A nanobody interface with a lipocalin-like protein from Olleya

The binder covers a surface of the Olleya lipocalin-like protein formed by several β-strands and their adjoining loops. Aromatic and isoleucine side chains lie there among polar and charged residues, many of them acidic. All structures and outcomes described here are model predictions rather than experimental results.

Target sequence: MKYSFKLFFLLITSIALLSCNNNDDASNVNNTTTNPIIGDWLREDATDSFEYHIHFESENFGKIVTMVITEDNVISSANPFEWTIHNEILTIIDNEDFEHNTTVEYTDEGHLKIEGFSDLEFTKQ

Starting nanobody (VHH): QLQLVESGGGLVQAGGSMRLSCAASRNIKYYVVGWHRQAPGKQRELVAKINNVGAKYADSVKGRFTISRDNTKNTVYLQMNSLKVEDTAVYYCAADLPLDDKEYWGQGTQVTVSS

A model of the two together, with the target as the first chain:
């Protein structure tokens, strides 16, 4: 699958050619619209020994991955959450079924700001 | 650097009421703010938590305790009614953001329910 918006508008070949033998995946457009929040986001306070990631994988699935890195070990944890985004409102449901929402903003450099979820910015990996 | 200060604790008769306050040093609109309690010899437990969407309660306090917030005063309240001796504990205010690993805790306030 392509990352970002590169393979987005080859409409003609899918629809017109498939009236006879329909094989472009039944539609010319994947129903997975490109959502800029999907991906792996690293929190700005990362160091050589600590990383905090938020993964938005599918519209309904995400996880927080924390990594503590020592000379001998990498200790990581993953905490799943469900999410949706609608009109720039990000809603998550945590693993205790508690609902949260906030606004989503992107800086000019493309950093993610989720004011209600963290005071720190995130960089897409 | 969010600071939390609890107030309102003290001695109360069983069946009585008491209101705890948690004053925050800055805007807490998106924070999850919770009351926790620790009785002598027991583990600390969540009593209630609130965010900008809703509230959640431990089963042991449902119907007796109400958590609320005043965002203009950056304050969260715990109204405790029909108090029981088993509600005796140190009550702590805590706050976090849902996708952040930092937690902020107050120093605690003692609630003693006498029979």
């Amino acid at each position: 699958m392509k990352y970002s918006f590169k393979l987005f508008f080859l409409l003609i070949t899918s629809i017109a050619l498939l009236s006879c033998n329909n094989n472009d995946d039944a539609s010319n457009v994947n129903n997975t619209t490109t959502n800029p929040i999907i991906g792996d986001w690293l929190r700005e306070d990362a160091t050589d020994s600590f990383e905090y990631h938020i993964h938005f994988e599918s519209e309904n699935f995400g996880k927080i991955v924390t990594m503590v890195i020592t000379e001998d070990n990498v200790i990581s944890s993953a905490n799943p959450f469900e999410w949706t985004i609608h009109n720039e409102i990000l809603t998550i449901i945590d693993n205790e079924d508690f609902e949260h929402n906030t606004t989503v903003e992107y800086t000019d450099e493309g950093h993610l700001k989720i004011e209600g979820f963290s005071d720190l910015e995130f960089t897409k990996q | 650097q969010l600071q939390l200060v609890e107030s309102g604790g003290g001695l109360v008769q069983a069946g009585g009421s008491m209101r705890l306050s948690c004053a925050a040093s800055r805007n807490i609109k998106y924070y999850v703010v919770g009351w926790h309690r620790q009785a002598p010899g027991k583990q600390r437990e969540l009593v209630a938590k609130i965010n900008n969407v809703g509230a959640k309660y431990a089963d042991s306090v449902k119907g007796r305790f109400t958590i609320s917030r005043d965002n203009t005063k950056n304050t969260v309240y715990l109204q405790m009614n029909s108090l029981k001796v088993e509600d005796t504990a140190v009550y702590y205010c805590a706050a976090d953001l849902p996708l952040d690993d930092k937690e902020y805790w107050g120093q605690g306030t003692q609630v003693t329910v006498s029979s």

Residues are numbered sequentially along each chain, not by an antibody scheme. All three binding loops, CDR1, CDR2 and CDR3, touch the target in the starting model. Each mutant is built on and compared with the working design, the best sequence up to that point.

1. Scoring G54Y with L99I suggests far poorer binding to the target. Binder Gly54 in CDR2 only grazes target Phe98, whereas Leu99 in CDR3 rests against target Ile54, Ile64, Ile92 and Phe117, its backbone hydrogen-bonding to Tyr52 and Phe117. The mutant cannot be placed reliably. Tyrosine may crowd the interface, or isoleucine, which branches nearer the backbone, may fit the hydrophobic patch badly.

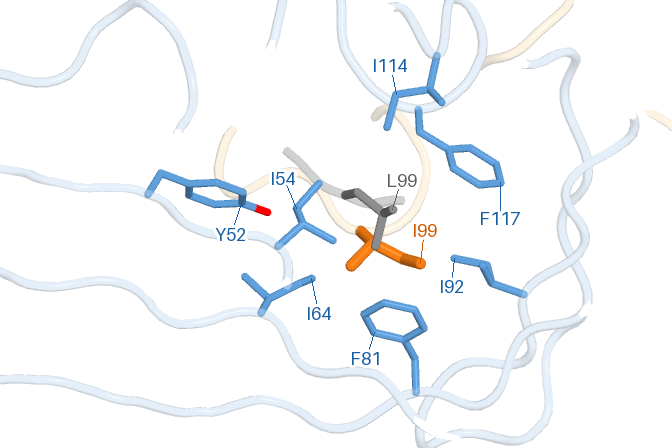
L99I overlaid on the earlier pose, with the old side chain gray, the new one orange and target residues, including Ile54, Ile64, Ile92 and Phe117, blue. Only one of the repeated predictions is pictured each time, with dashes for its possible hydrogen bonds; only those that persist from model to model count as bonds in the text.

2. With N52E and D101S, the modelled binder appears to bind less tightly. Binder Asn52 normally hydrogen-bonds to target Asn101, and binder Asp101 forms a salt bridge with target Arg43. The new contacts are uncertain, but serine cannot supply that charge pair and glutamate brings negative charge to an acidic surface, so either could contribute.

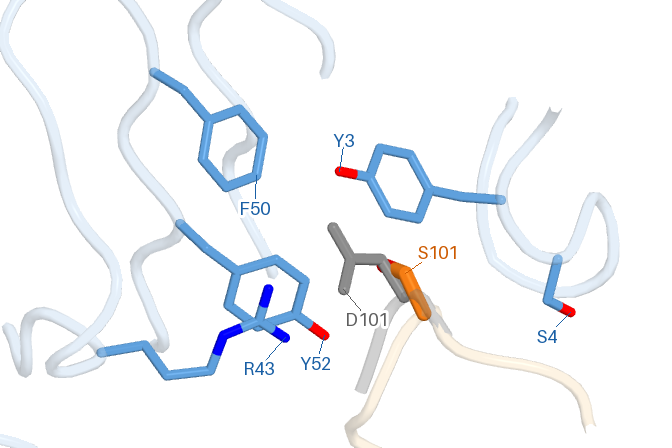
D101S with target Arg43, Phe50 and Tyr52.

3. The predicted effect of N51S with P98V is to reduce binding sharply. Binder Asn51 lies against target Phe98 and hydrogen-bonds to His100 and the Glu99 backbone, while binder Pro98 touches target His100 and Phe117. No dependable complex emerges for the mutant. Serine may be too short to reach both partners, and valine lacks the ring with which proline restrains a loop.

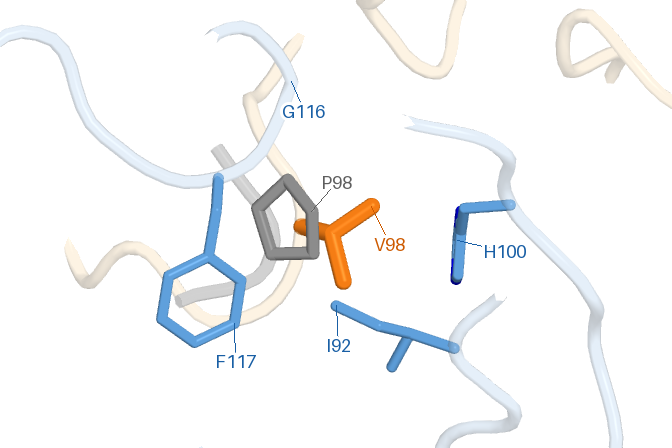
P98V with target Ile92, His100, Gly116 and Phe117.

4. The model estimates that K49Y with V53K greatly diminishes binding. In CDR2, Lys49 pairs with target Glu96 and leans on Phe98, and binder Val53 sits against target Glu99 and His100. The mutant's orientation is unresolved. Since its net charge is unchanged, the loss suggests that the position of a charge, or the packing around it, matters more than the total.

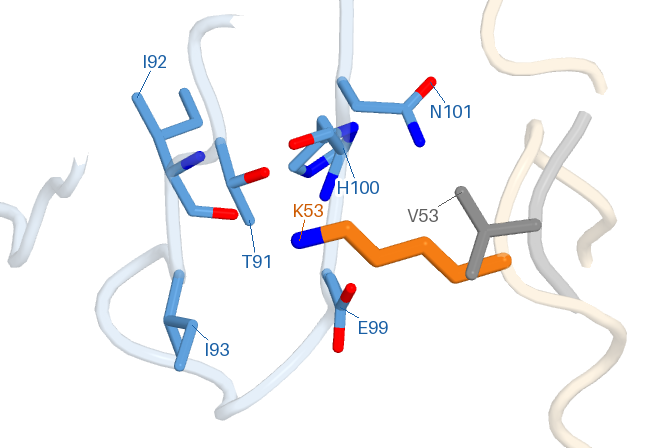
V53K overlaid on the earlier pose, with target Glu99, His100 and Asn101.

5. A55S in the binder leaves predicted binding about as it is. Alanine and serine at this CDR2 position both make only glancing contact with target Phe98, so the added hydroxyl seems to have little to gain or disturb. The working design keeps alanine.

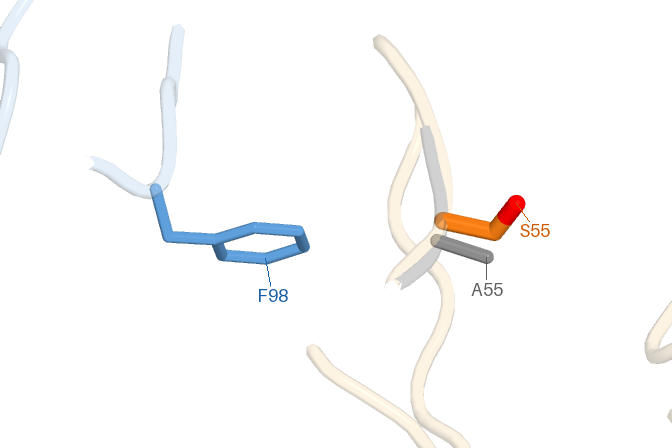
A55S with target Phe98.

6. Relative to the working design, Y31G is expected to reduce binding severely. Tyr31 in CDR1 hydrogen-bonds to target Asp119, and with glycine in its place the model finds no convincing arrangement. This single swap shows that the position matters, although the cause could be the lost bond, the lost aromatic bulk or a more flexible loop.

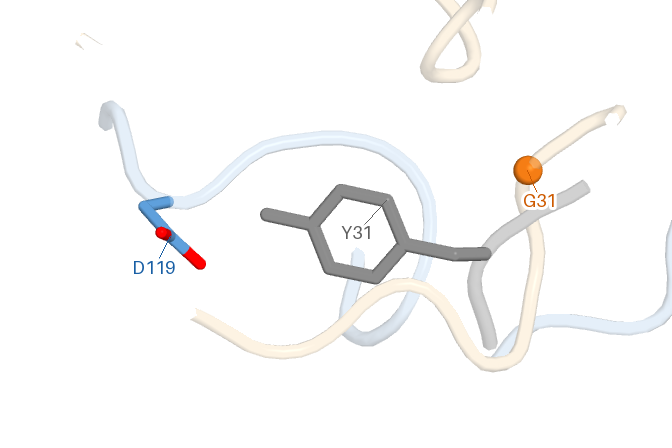
Y31G with target Asp119.

7. Scoring Y30R with D100S suggests much weaker binding. Binder Tyr30 lies against target Thr102 and Gly116, and binder Asp100 makes a second salt bridge to target Arg43. The mutant removes both an aromatic ring and that charge pair, but without a trustworthy structure or separate swaps their shares remain unknown.

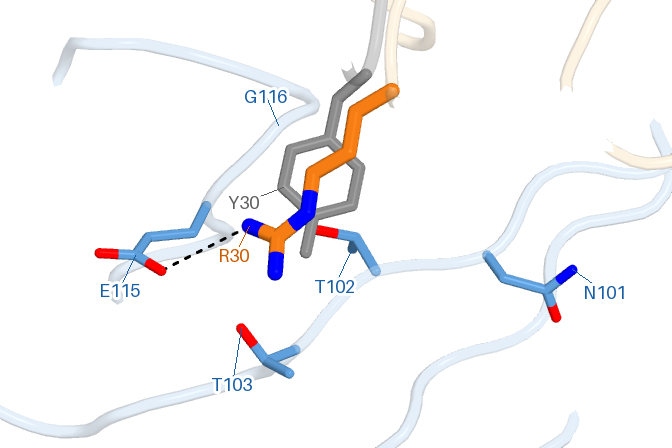
Y30R with target Thr102, Glu115 and Gly116.

8. With K56H and D101M, the binder is predicted to hold the target less tightly. Lys56 in CDR2 touches target Phe98 and donates a hydrogen bond to the Glu96 backbone, while binder Asp101 pairs with target Arg43. The mutant's geometry is uncertain. Histidine may lack the reach of lysine, and methionine offers arginine no countercharge.

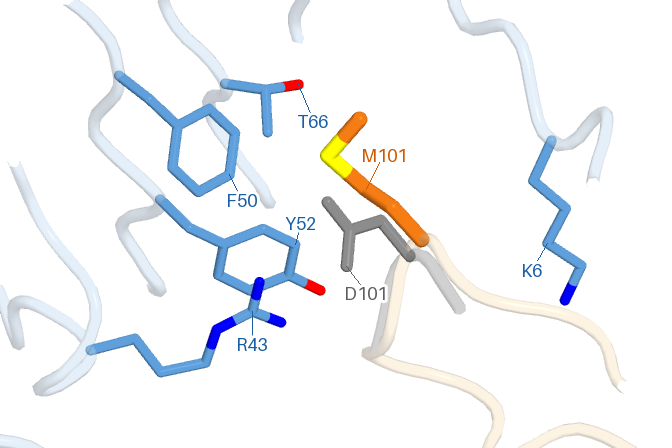
D101M with target Arg43, Phe50, Tyr52 and Thr66.

9. What V32T does in the model is leave binding essentially as it was. Threonine resembles valine in size and branching, and both pack against target Phe98 from CDR1. A polar group thus seems tolerable here when shape is preserved. The working design is still the starting sequence.

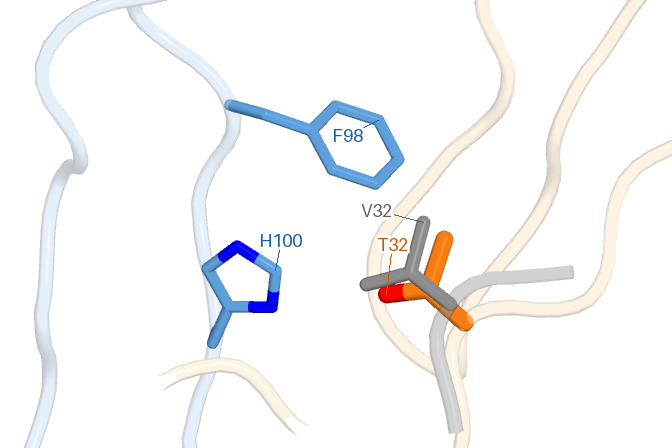
V32T with target Phe98 and His100.

10. The model estimates that N51D with D101P diminishes binding markedly. Aspartate lacks the amide donor available to binder Asn51 in its bonds with target Glu99 and His100, and it brings a charge near acidic residues. Proline gives up the salt bridge to target Arg43 and may distort CDR3. Both explanations are tentative, as the mutant has no well-defined placement.

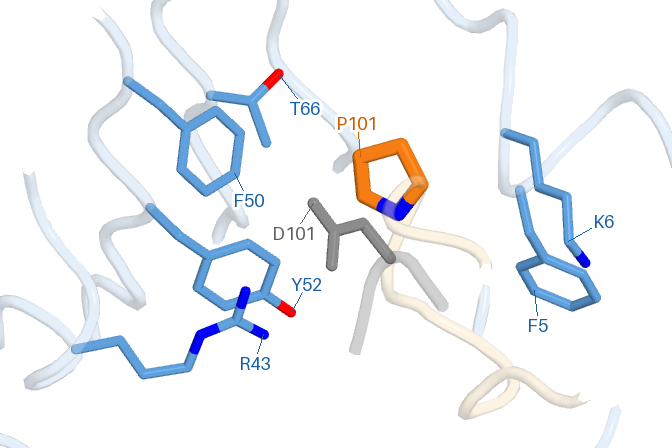
D101P with target Arg43, Phe50, Tyr52 and Thr66.

11. K49T with N51M in the binder greatly weakens predicted binding. Both original residues touch target Phe98, with binder Lys49 adding the salt bridge to target Glu96 and binder Asn51 its hydrogen bonds. The new contacts cannot be assigned, but neither short, neutral threonine nor nonpolar methionine is likely to reproduce those polar interactions.

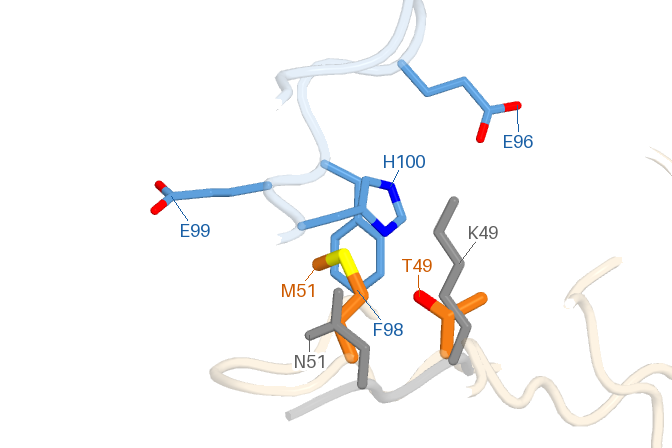
N51M and K49T overlaid on the earlier pose, with target Glu96, Phe98, Glu99 and His100.

12. Relative to the working design, D101E is expected to improve binding. Glutamate retains the salt bridge to target Arg43 and also packs against target Tyr52. Its extra methylene plausibly provides reach while preserving the charge that serine, methionine and proline all lack. The swap enters the working design.

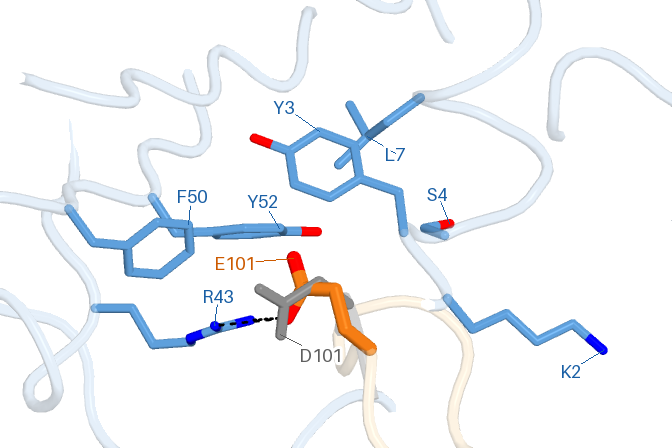
D101E with target Arg43, Phe50 and Tyr52.

13. Scoring Y30N with P98F suggests better binding. Binder Asn30 keeps the contact with target Gly116 but not Thr102. The binder's new Phe98 retains proline's contacts with target His100 and Phe117, extends to Ile92 and Asp94, and makes a main-chain hydrogen bond with Phe117. Elsewhere, binder Arg26 loses its salt bridge to target Asp119. Fuller packing by the ring could outweigh these losses, although neither swap is tested alone. Both are carried forward.

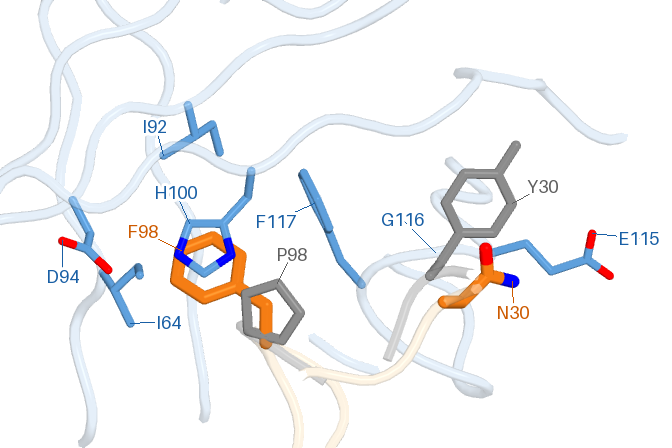
P98F and Y30N with target Ile92, Asp94, His100, Gly116 and Phe117.

14. With K49N and D100Y, the modelled binder appears to bind far less tightly. Binder Lys49 still engages target Glu96 and Phe98, whereas binder Asp100 now sits near the like charge of target Asp119. Any relief from removing that repulsion may be outweighed by the lost lysine or by tyrosine's bulk. The mutant yields no reliable structure to help decide.

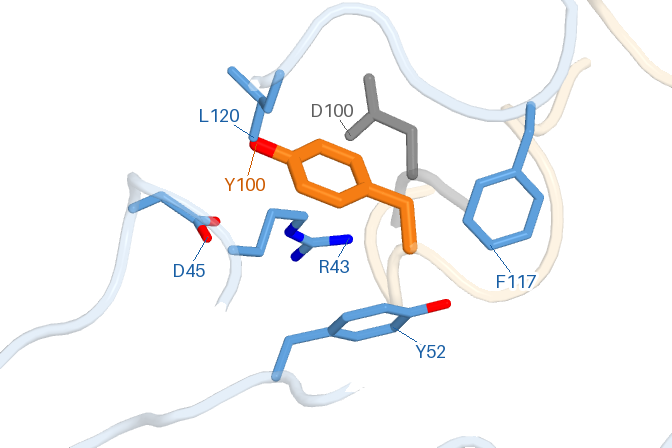
D100Y with target Arg43, Asp45, Tyr52, Phe117 and Leu120.

15. The computed effect of N51L with K56D is to reduce binding steeply. Binder Asn51 and Lys56 both touch target Phe98 and bond to the target backbone, at Glu99 and Glu96 respectively. How the mutant would sit is unclear. Leucine's side chain cannot hydrogen-bond, and aspartate may be repelled by this acidic stretch.

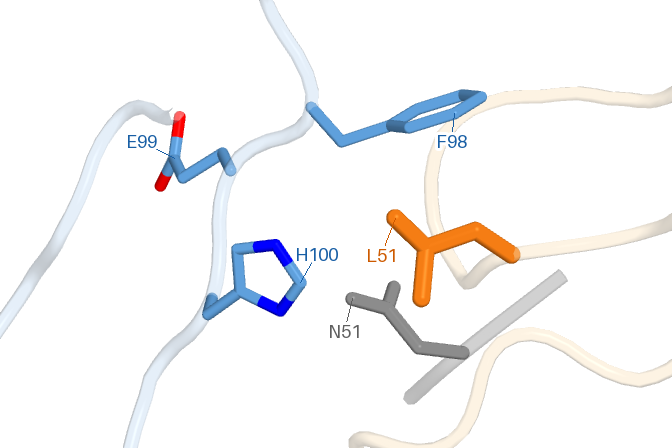
N51L with target Phe98, Glu99 and His100.

16. The model estimates that D96G with E101D boosts binding. Binder position 96 has no persistent target contact before or after. Binder Asp101 keeps the bridge to target Arg43, but loses the packing against Tyr52 and lies near the like-charged Asp45, so the swapped residues' own contacts do not explain the gain. Nearby, binder Leu97 gains contact with target Asp119, binder Asp100 bonds to that residue's backbone, and binder Leu99 leaves target Ile54. These shifts suggest that CDR3 settles differently, though the swaps' roles are not separated. Both join the working design.

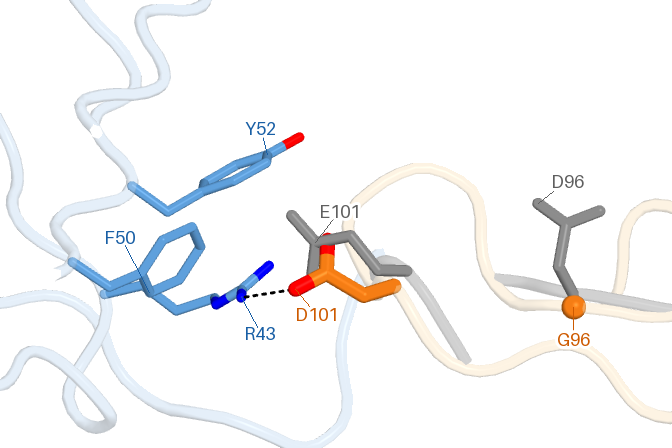
E101D and D96G with target Arg43, Phe50 and Tyr52.

17. F98N in the binder weakens predicted binding drastically. The phenylalanine lies against target Ile92, Asp94, His100 and Phe117, and the asparagine mutant cannot be positioned with confidence. A small polar amide is probably a poor match for a partly hydrophobic site that accepts the nonpolar rings of proline and phenylalanine. The working design keeps phenylalanine.

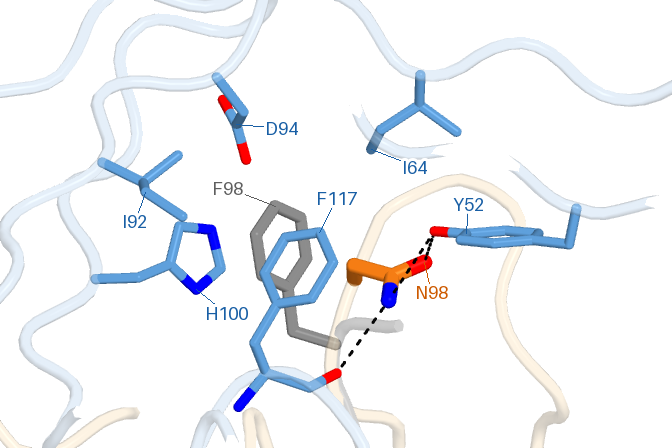
F98N with target Ile92, Asp94, His100 and Phe117.

The best design overall is mutant 16, which is predicted to bind far better than the starting nanobody, with a confidently modelled interface. It carries Y30N, D96G and P98F, position 101 having returned to aspartate.

Final sequence: QLQLVESGGGLVQAGGSMRLSCAASRNIKNYVVGWHRQAPGKQRELVAKINNVGAKYADSVKGRFTISRDNTKNTVYLQMNSLKVEDTAVYYCAAGLFLDDKEYWGQGTQVTVSS

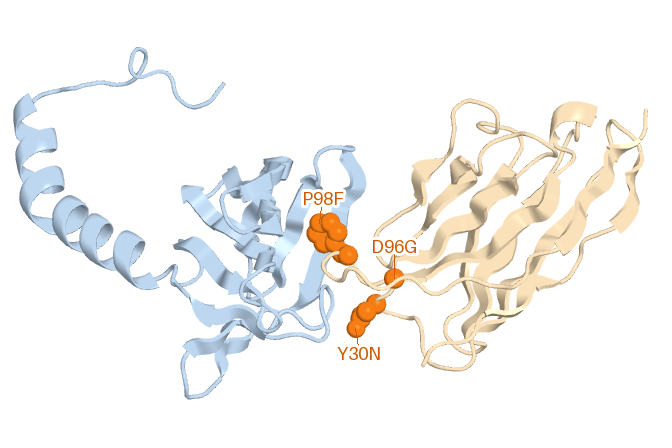
The whole final complex, with the target pale blue, the binder pale orange and the side chains that differ from the start as orange spheres.

Against this target, the predictions favor a hydrophobic CDR3 segment followed by acidic residues. Binder Leu97, Phe98 and Leu99 gather around target Phe117, the latter two also bonding to its backbone, and the case for a nonpolar side chain is most direct at binder position 98. Binder position 101 suits a carboxylate facing target Arg43: glutamate is preferred in the starting loop, while aspartate serves in the final one alongside Gly96. Binder Asp100 contributes hydrogen bonds to target Ser118 and the Asp119 backbone.

In CDR2, the predictions favor long, positive side chains at 49 and 56 beside target Glu96 and Phe98, hydrogen-bonding amides at 51 and 52, and a compact valine at 53, although this evidence comes entirely from paired swaps. In CDR1, asparagine is acceptable at 30 in the company of P98F, and tyrosine is much preferred to glycine at 31, even though it is not among the final interface contacts. Conservative swaps at binder positions 32 and 55 make little predicted difference. The changes to avoid, on these models, are those that remove the CDR2 lysines or amides, add acidic residues to that loop, neutralize binder position 101 or put a small polar side chain at binder position 98.